Side-chain swaps in a minibinder against a C-type lectin domain-containing protein

A tryptophan on a strand of the target, a C-type lectin domain-containing protein, was the landmark of this site. To one side lay a helix bearing leucine, alanine and phenylalanine, and to the other a patch of cysteine, proline and a second phenylalanine.

Target sequence: MRANHLDNAFLMSVWKCCPEGWRPFQESCYYFSDDQMPWNESQQKCSGMGSQLVVINTEAEQEIQMKYRQNGINLYIGLQAQEAGQWRWADQTPYNVTAAFWRPGEPSDDPNELCVVIHHKTENLQNWNDVPCTTRSSRICETAAETL

Starting binder, 64 residues: MKIKPLIIYLQKASNPNGDFIITLVYEKYELSKIITKEEMKKAKEIADEMKEEFKKIIEEKEAQ

In silico complex, binder last:
């Protein structure tokens, strides 16, 4: 039964493409930056590439950053708050606390920490940390893969 | 009943040779191969061969 499922799925294959240097996963392409900058500049850089800061909706998507991240580098994601505790995704996807990957004890109550990075030293999937949006950090951009 | 398809990615490699990458993705599994510009003419044929290898890899991992 499982083998028949693979045969059917492989017969229904689709071709997609990602830009050079972007990592493919499911329906999206992901770009891990080398340069560091504040959150707003990070979002602008993603937008200039036809993309946005990554929106993480699933554990599978969260696992991508563990696979491709460079050692020792924090990475901005597309989660930001206007006021402490009011988290919103860059693509207007509703924030769901049960689908979040915060480090234990995060997010903090600090009213100045309204942006989110994937923390470079956390070795498990619960690695989100709130930081001031002026913090210089690398970023993950996401765009939809183009169907050929 | 929705069958998630195999997704085949084609993209330029980030190398000076002008190579390309074919990446097969299904659920949590993936298989990649770097191909030359000349091999691009046969990309579908190469992907078909990769599908057979990929099925075996998935079946082996799920049998464990």
């Amino acid at each position: 039964m499982r083998a028949n499922h693979l045969d059917n799925a492989f017969l229904m294959s689709v071709w997609k493409c990602c830009p050079e240097g972007w990592r493919p996963f499911q329906e999206s392409c992901y770009y891990f930056s080398d340069d560091q900058m504040p959150w707003n500049e990070s979002q602008q850089k993603c937008s200039g590439m036809g993309s946005q800061l990554v929106v993480i909706n699933t554990e599978a998507e969260q696992e991508i950053q563990m696979k491709y991240r460079q050692n020792g580098i924090n990475l901005y994601i597309g989660l930001q708050a206007q006021e402490a505790g009011q988290w919103r995704w860059a693509d207007q996807t509703p924030y769901n606390v049960t689908a979040a990957f915060w480090r234990p004890g995060e997010p903090s109550d600090d009213p100045n920490e309204l942006c989110v990075v994937i923390h470079h030293k956390t070795e498990n999937l619960q690695n989100w940390n709130d930081v001031p949006c002026t913090t210089r950090s690398s970023r993950i951009c996401e765009t939809a893969a183009e169907t050929l | 009943m929705k069958i998630k398809p195999l997704i085949i990615y084609l993209q330029k490699a980030s190398n000076p040779n002008g190579d390309f990458i074919i990446t097969l993705v299904y659920e949590k599994y993936e298989l990649s191969k770097i191909i030359t510009k000349e091999e691009m003419k046969k990309a579908k044929e190469i992907a078909d061969e990769m599908k057979e290898e990929f099925k075996k890899i998935i079946e082996e991992k799920e049998a464990q």

The binder's first strand paired with the target backbone at Val14 and Lys16, on either side of that tryptophan, Trp15. Each step altered the baseline, the best design so far, and every swap names a binder residue. All structures and binding effects here were predicted by computation, and none was measured.

In step 1, the Tyr26Trp variant showed essentially unchanged predicted binding. On the second strand, tyrosine had rested against target Leu6, Ala9 and Phe10. The larger indole kept these neighbors and reached target Arg2, while contacts elsewhere with target Met12 and the Phe10 backbone lapsed. Extra ring surface brought no net benefit, and tyrosine stayed.

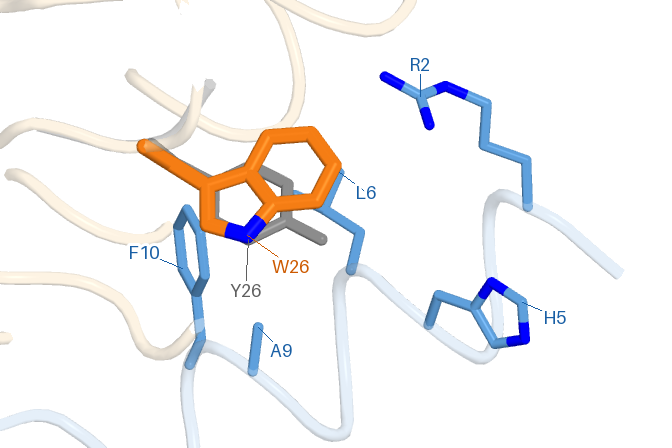
Tyr26Trp, with the old side chain gray, the new one orange, and target Arg2, His5, Leu6, Ala9 and Phe10 blue. These views use one predicted model apiece and draw its polar contacts as dashes; the text follows the consensus of the predictions, so the two can differ.

In step 2, the binder carrying Ile8Thr/Leu10Met was predicted to fall far short of the baseline. Both first-strand positions kept their backbone hydrogen bonds and still touched target Trp15, but threonine lost isoleucine's contact with target Ser13. A smaller, polar residue and a more flexible one may have covered this surface less well, though their effects could not be separated.

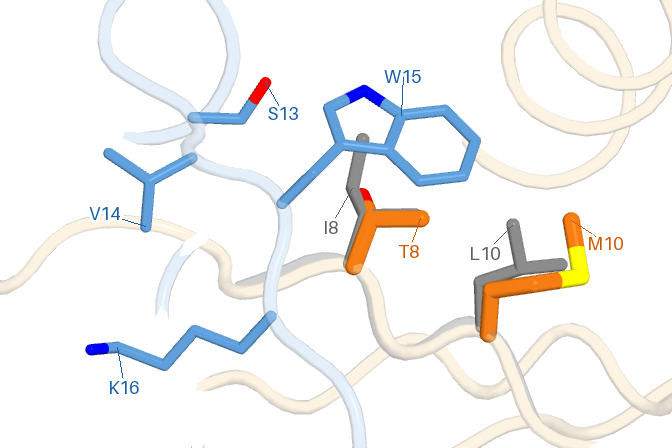
Ile8Thr/Leu10Met beside target Ser13, Val14, Trp15 and Lys16.

With Leu6Tyr/Ala43Tyr in step 3, affinity was expected to decrease. In the loop before the first strand, binder Tyr6 kept leucine's contacts and added target Leu6, while Tyr43 on the binder helix settled against target Trp15. Elsewhere, binder Tyr26 left target Phe10, and binder Lys51 traded its hydrogen bonds for a salt bridge to target Asp7. The added bulk may have disturbed its neighbors.

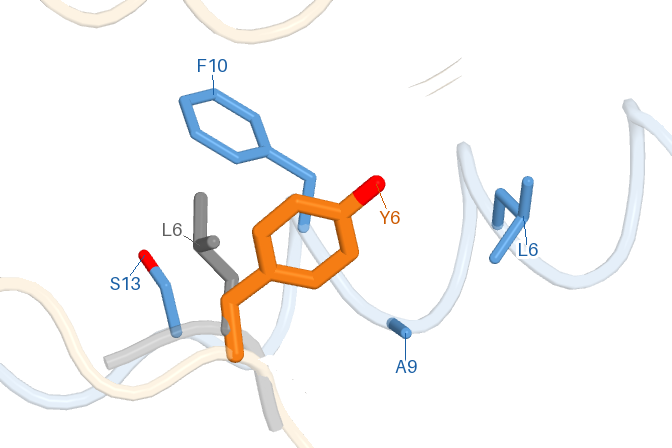
Leu6Tyr with target Leu6, Ala9, Phe10 and Ser13.

Step 4, Val25Asn/Lys44Ile, was computed to be favorable for binding. On the second strand, valine had only grazed target Gln26, whereas asparagine lay against it and hydrogen-bonded to its backbone. Helix position 44 stayed at the fringe of target Trp15. The amide's new bond was a plausible cause, but neither swap was tried alone. Both entered the baseline.

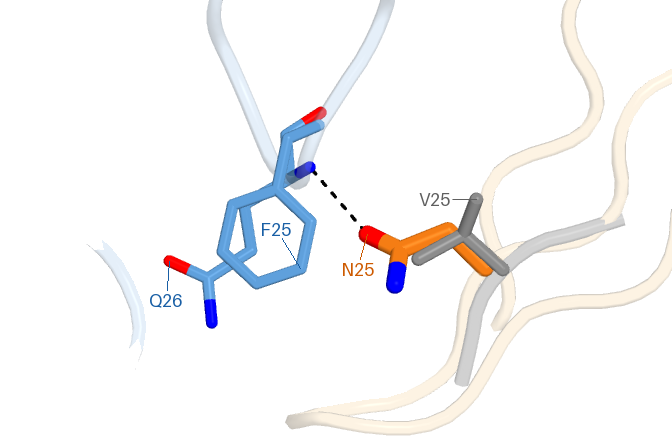
Val25Asn with target Phe25 and Gln26.

In step 5, the binder with Ala43Met was expected to bind far less avidly than the baseline. This helix alanine had sat at the edge of target Trp15. The variant could not be placed reliably on the target, so crowding by the longer side chain remained a guess.

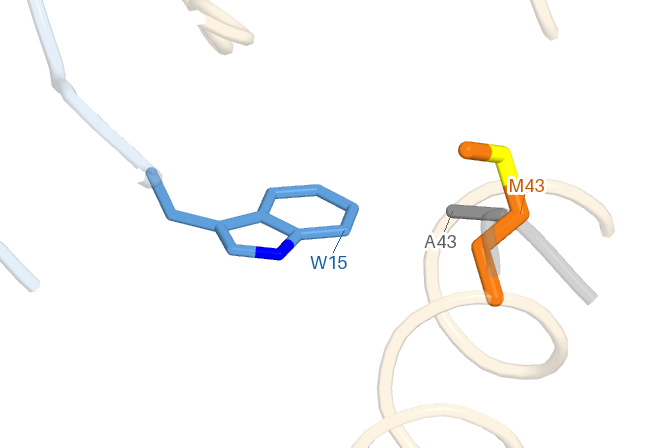
Ala43Met near target Trp15.

In step 6, the Glu27His/Ala47Leu variant showed greatly reduced predicted binding. Binder Glu27, in a loop, had only brushed target Phe25 and Gln26, while Ala47 on the binder helix lay directly against target Trp15. No dependable complex emerged. Leucine may have been too large for the space, although the histidine could also have contributed.

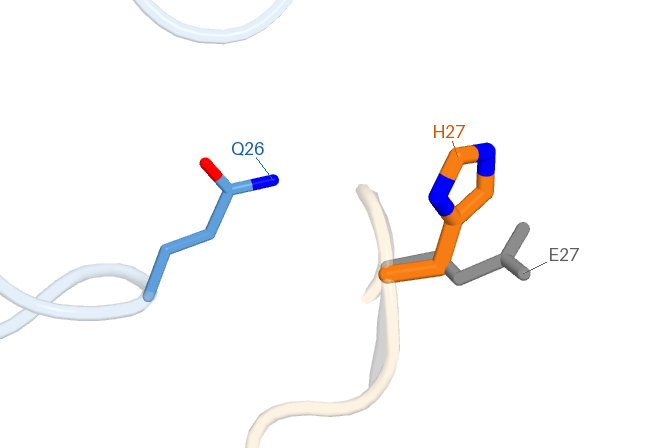
Glu27His near target Gln26.

In step 7, the binder carrying Thr23Lys/Tyr26Phe was predicted to underperform the baseline by a wide margin. From the second strand, threonine had touched target Pro24, and tyrosine the target helix. The swaps introduced a long, charged chain and removed a hydroxyl, but the binding mode was too uncertain to show which mattered.

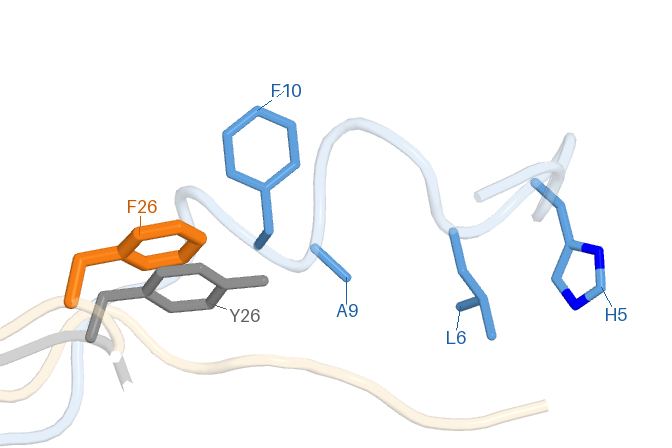
Tyr26Phe with target His5, Leu6, Ala9 and Phe10.

With Lys12Phe/Lys51Arg in step 8, affinity was expected to drop sharply. Binder Lys12 had lain against target Glu20, and binder Lys51 had touched target Phe10 while hydrogen-bonding to Ser13. The new contacts could not be established. Losing a positive charge beside a glutamate and fitting in a broader guanidinium group were both possible costs.

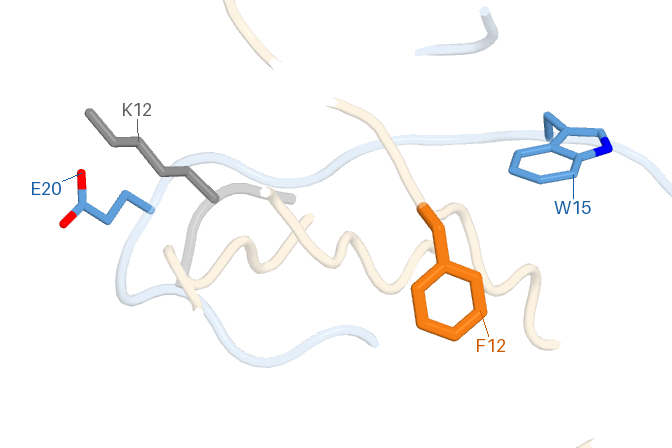
Lys12Phe laid onto the earlier design's pose, with target Trp15 and Glu20.

Step 9, Leu6Asn, was computed to be strongly unfavorable for binding. The binder's leucine had nestled against target Phe10 and Ser13, with its backbone bonded to Val14. The variant had no convincing placement. Asparagine is similar in size but polar, which suggested that this position needed a hydrophobic side chain.

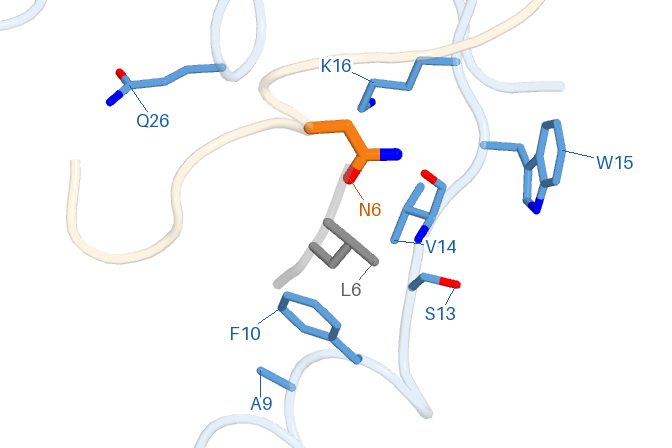
Leu6Asn laid onto the earlier design's pose, with target residues including Ala9, Phe10, Ser13 and Val14.

In step 10, the binder with Ala13His/Glu59Leu was expected to bind about as avidly as the baseline. Loop position 13 hardly met target Glu20 with either residue. On the binder helix, Leu59 kept glutamate's contact with target Leu6 and added Arg2 and Ala3. These peripheral contacts apparently counted for little, and the swaps were not kept.

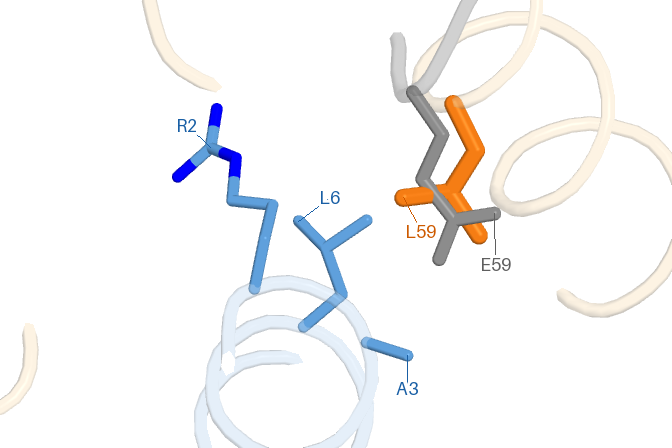
Glu59Leu with target Arg2, Ala3 and Leu6.

In step 11, the Glu30Met/Glu62Gln variant showed improved predicted binding. On the third strand, glutamate had formed a salt bridge with target Lys67 and a hydrogen bond with Tyr68. Methionine gave these up to lie against target Pro24 and Phe25. Burying nonpolar surface can be worth more than polar bonds that compete with water. Binder position 62 had no stable contact before or after, making methionine the likelier, though unproven, contributor. Both swaps were carried forward.

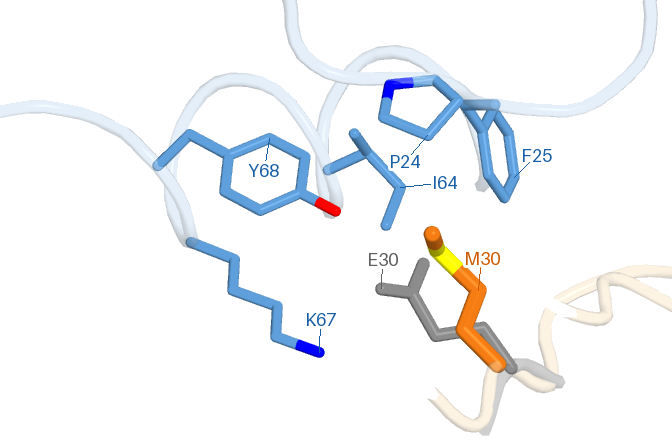
Glu30Met with target Pro24, Phe25, Ile64, Lys67 and Tyr68.

In step 12, the binder carrying Thr23Lys/Ala47Leu was predicted to bind far more weakly than the baseline. Compact residues against target Pro24 and Trp15 gave way to longer ones, and no trustworthy arrangement resulted. Each swap had already appeared in a pair that fared badly, which hinted at tight spaces without isolating either.

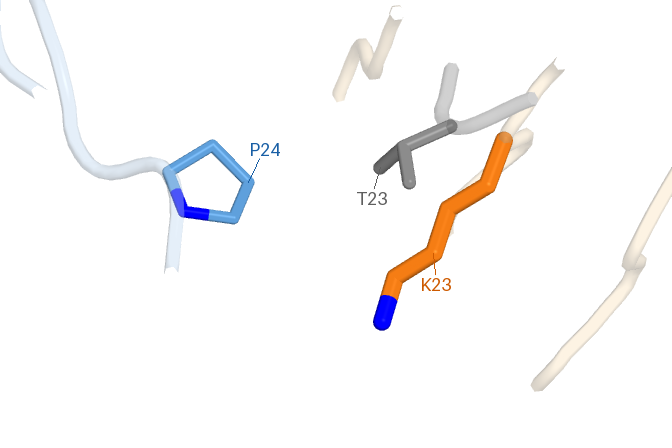
Thr23Lys beside target Pro24.

With Tyr9Phe in step 13, affinity was expected to increase. This first-strand tyrosine had touched target Lys16, Cys18 and Pro24 and hydrogen-bonded to the Gln26 backbone. Phenylalanine lost that bond, kept the packing and reached target Phe25. Removing the hydroxyl probably let the ring settle better into a largely nonpolar patch. Binder Tyr26 also gained a hydrogen bond to target His5. The swap joined the baseline.

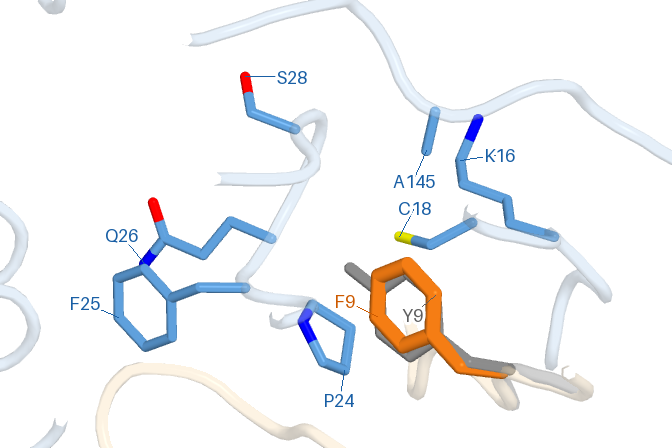
Tyr9Phe with target residues including Lys16, Cys18, Pro24, Phe25 and Gln26.

Step 14, Phe9Leu/Glu27Lys, was computed to be highly unfavorable for binding. The ring had spanned target Lys16, Cys18, Pro24 and Phe25, whereas the glutamate was marginal to the interface. The variant's contacts were unresolved. Leucine may have underfilled the ring's space, but the charge reversal could not be excluded as a cause.

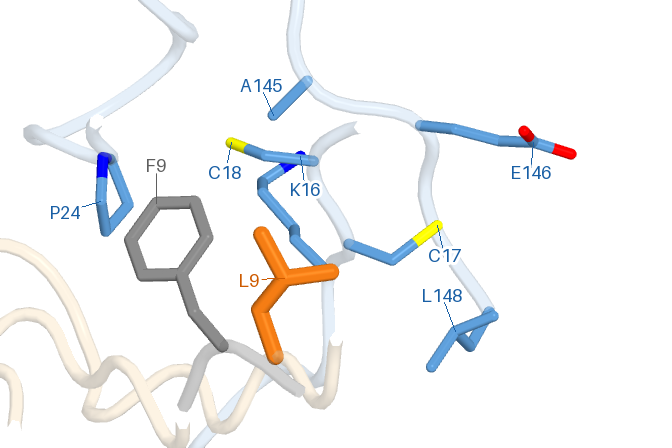
Phe9Leu laid onto the earlier design's pose, with target residues including Lys16, Cys18, Pro24 and Ala145.

In step 15, the binder with Leu6Tyr/Glu59Trp was expected to bind less avidly than the baseline. Tyrosine still touched target Phe10 and Ser13, but a backbone hydrogen bond moved from target Ala9 to Met12, suggesting a shifted loop. Tryptophan, for all its size, only skimmed target Leu6, against which glutamate had packed.

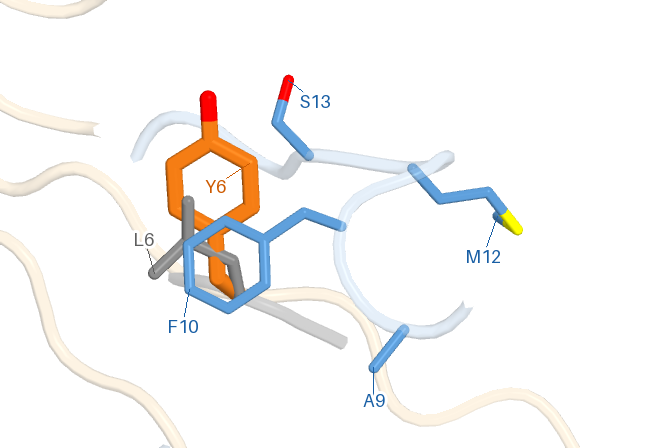
Leu6Tyr with target Ala9, Phe10, Met12 and Ser13.

In step 16, the Leu6Trp/Leu10Tyr variant showed much weaker predicted binding. Binder Trp6 lost the contact with target Ser13 and the backbone bond to Ala9. Binder Tyr10 kept its backbone bond to target Lys16 but no longer covered Trp15. Rigid rings seemed to fit poorly where branched leucines had sat.

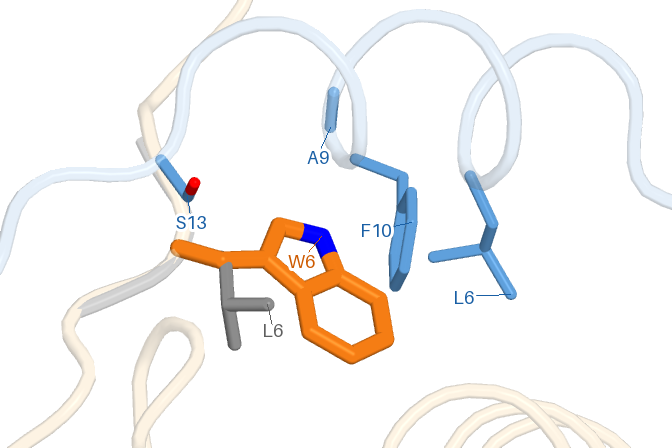
Leu6Trp with target Leu6, Ala9, Phe10 and Ser13.

In step 17, the binder carrying Leu6Tyr alone was predicted to trail the baseline badly. Tyrosine kept target Phe10, Ser13 and the Val14 backbone bond, but lost the bond to Ala9. That bond had survived in step 3, so its loss could not explain every setback here. A preference for leucine's size and hydrophobicity was the inference that fitted all the variants.

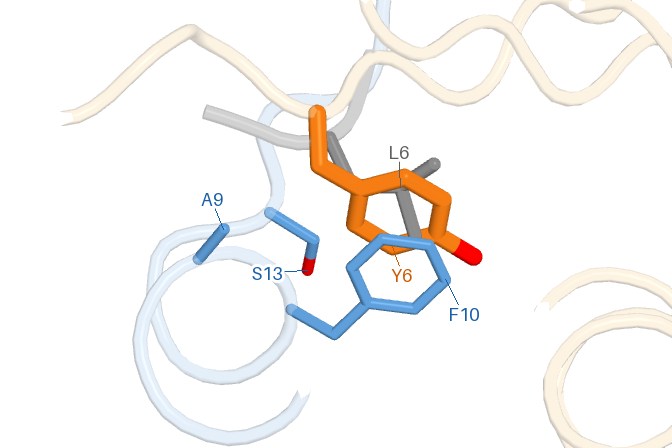
Leu6Tyr with target Ala9, Phe10 and Ser13.

The best design was the baseline reached in step 13. It carried Tyr9Phe/Val25Asn/Glu30Met/Lys44Ile/Glu62Gln and was predicted to bind far better than the start.

Final binder: MKIKPLIIFLQKASNPNGDFIITLNYEKYMLSKIITKEEMKKAIEIADEMKEEFKKIIEEKQAQ

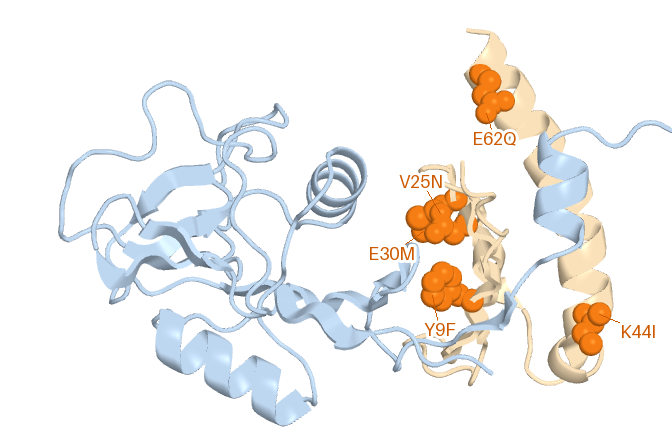
The final complex, with the target pale blue, the binder pale orange and the side chains that differ from the start as orange spheres.

The predictions favored a binder that paired its strand with target Val14 and Lys16 and surrounded target Trp15 with aliphatic side chains: Ile8, Leu10, Ile44 and a small Ala47. Target Phe10 was well served by binder Leu6, Phe54 and a tyrosine or tryptophan at 26. Around target Pro24 and Phe25, the preference was for phenylalanine at binder position 9 and, on the evidence of paired swaps, methionine at 30, a compact threonine at 23, and asparagine at 25 to bond with the target's Gln26 backbone.

The predictions argued against asparagine or aromatic rings at binder position 6 and against bulk at 43. Less certainly, they discouraged enlarging positions 23 and 47, putting threonine at 8 or leucine at 9, and replacing binder Leu10, Lys12, Glu27 or Lys51. Overall, they favored a close nonpolar fit over larger side chains or extra contacts at the rim.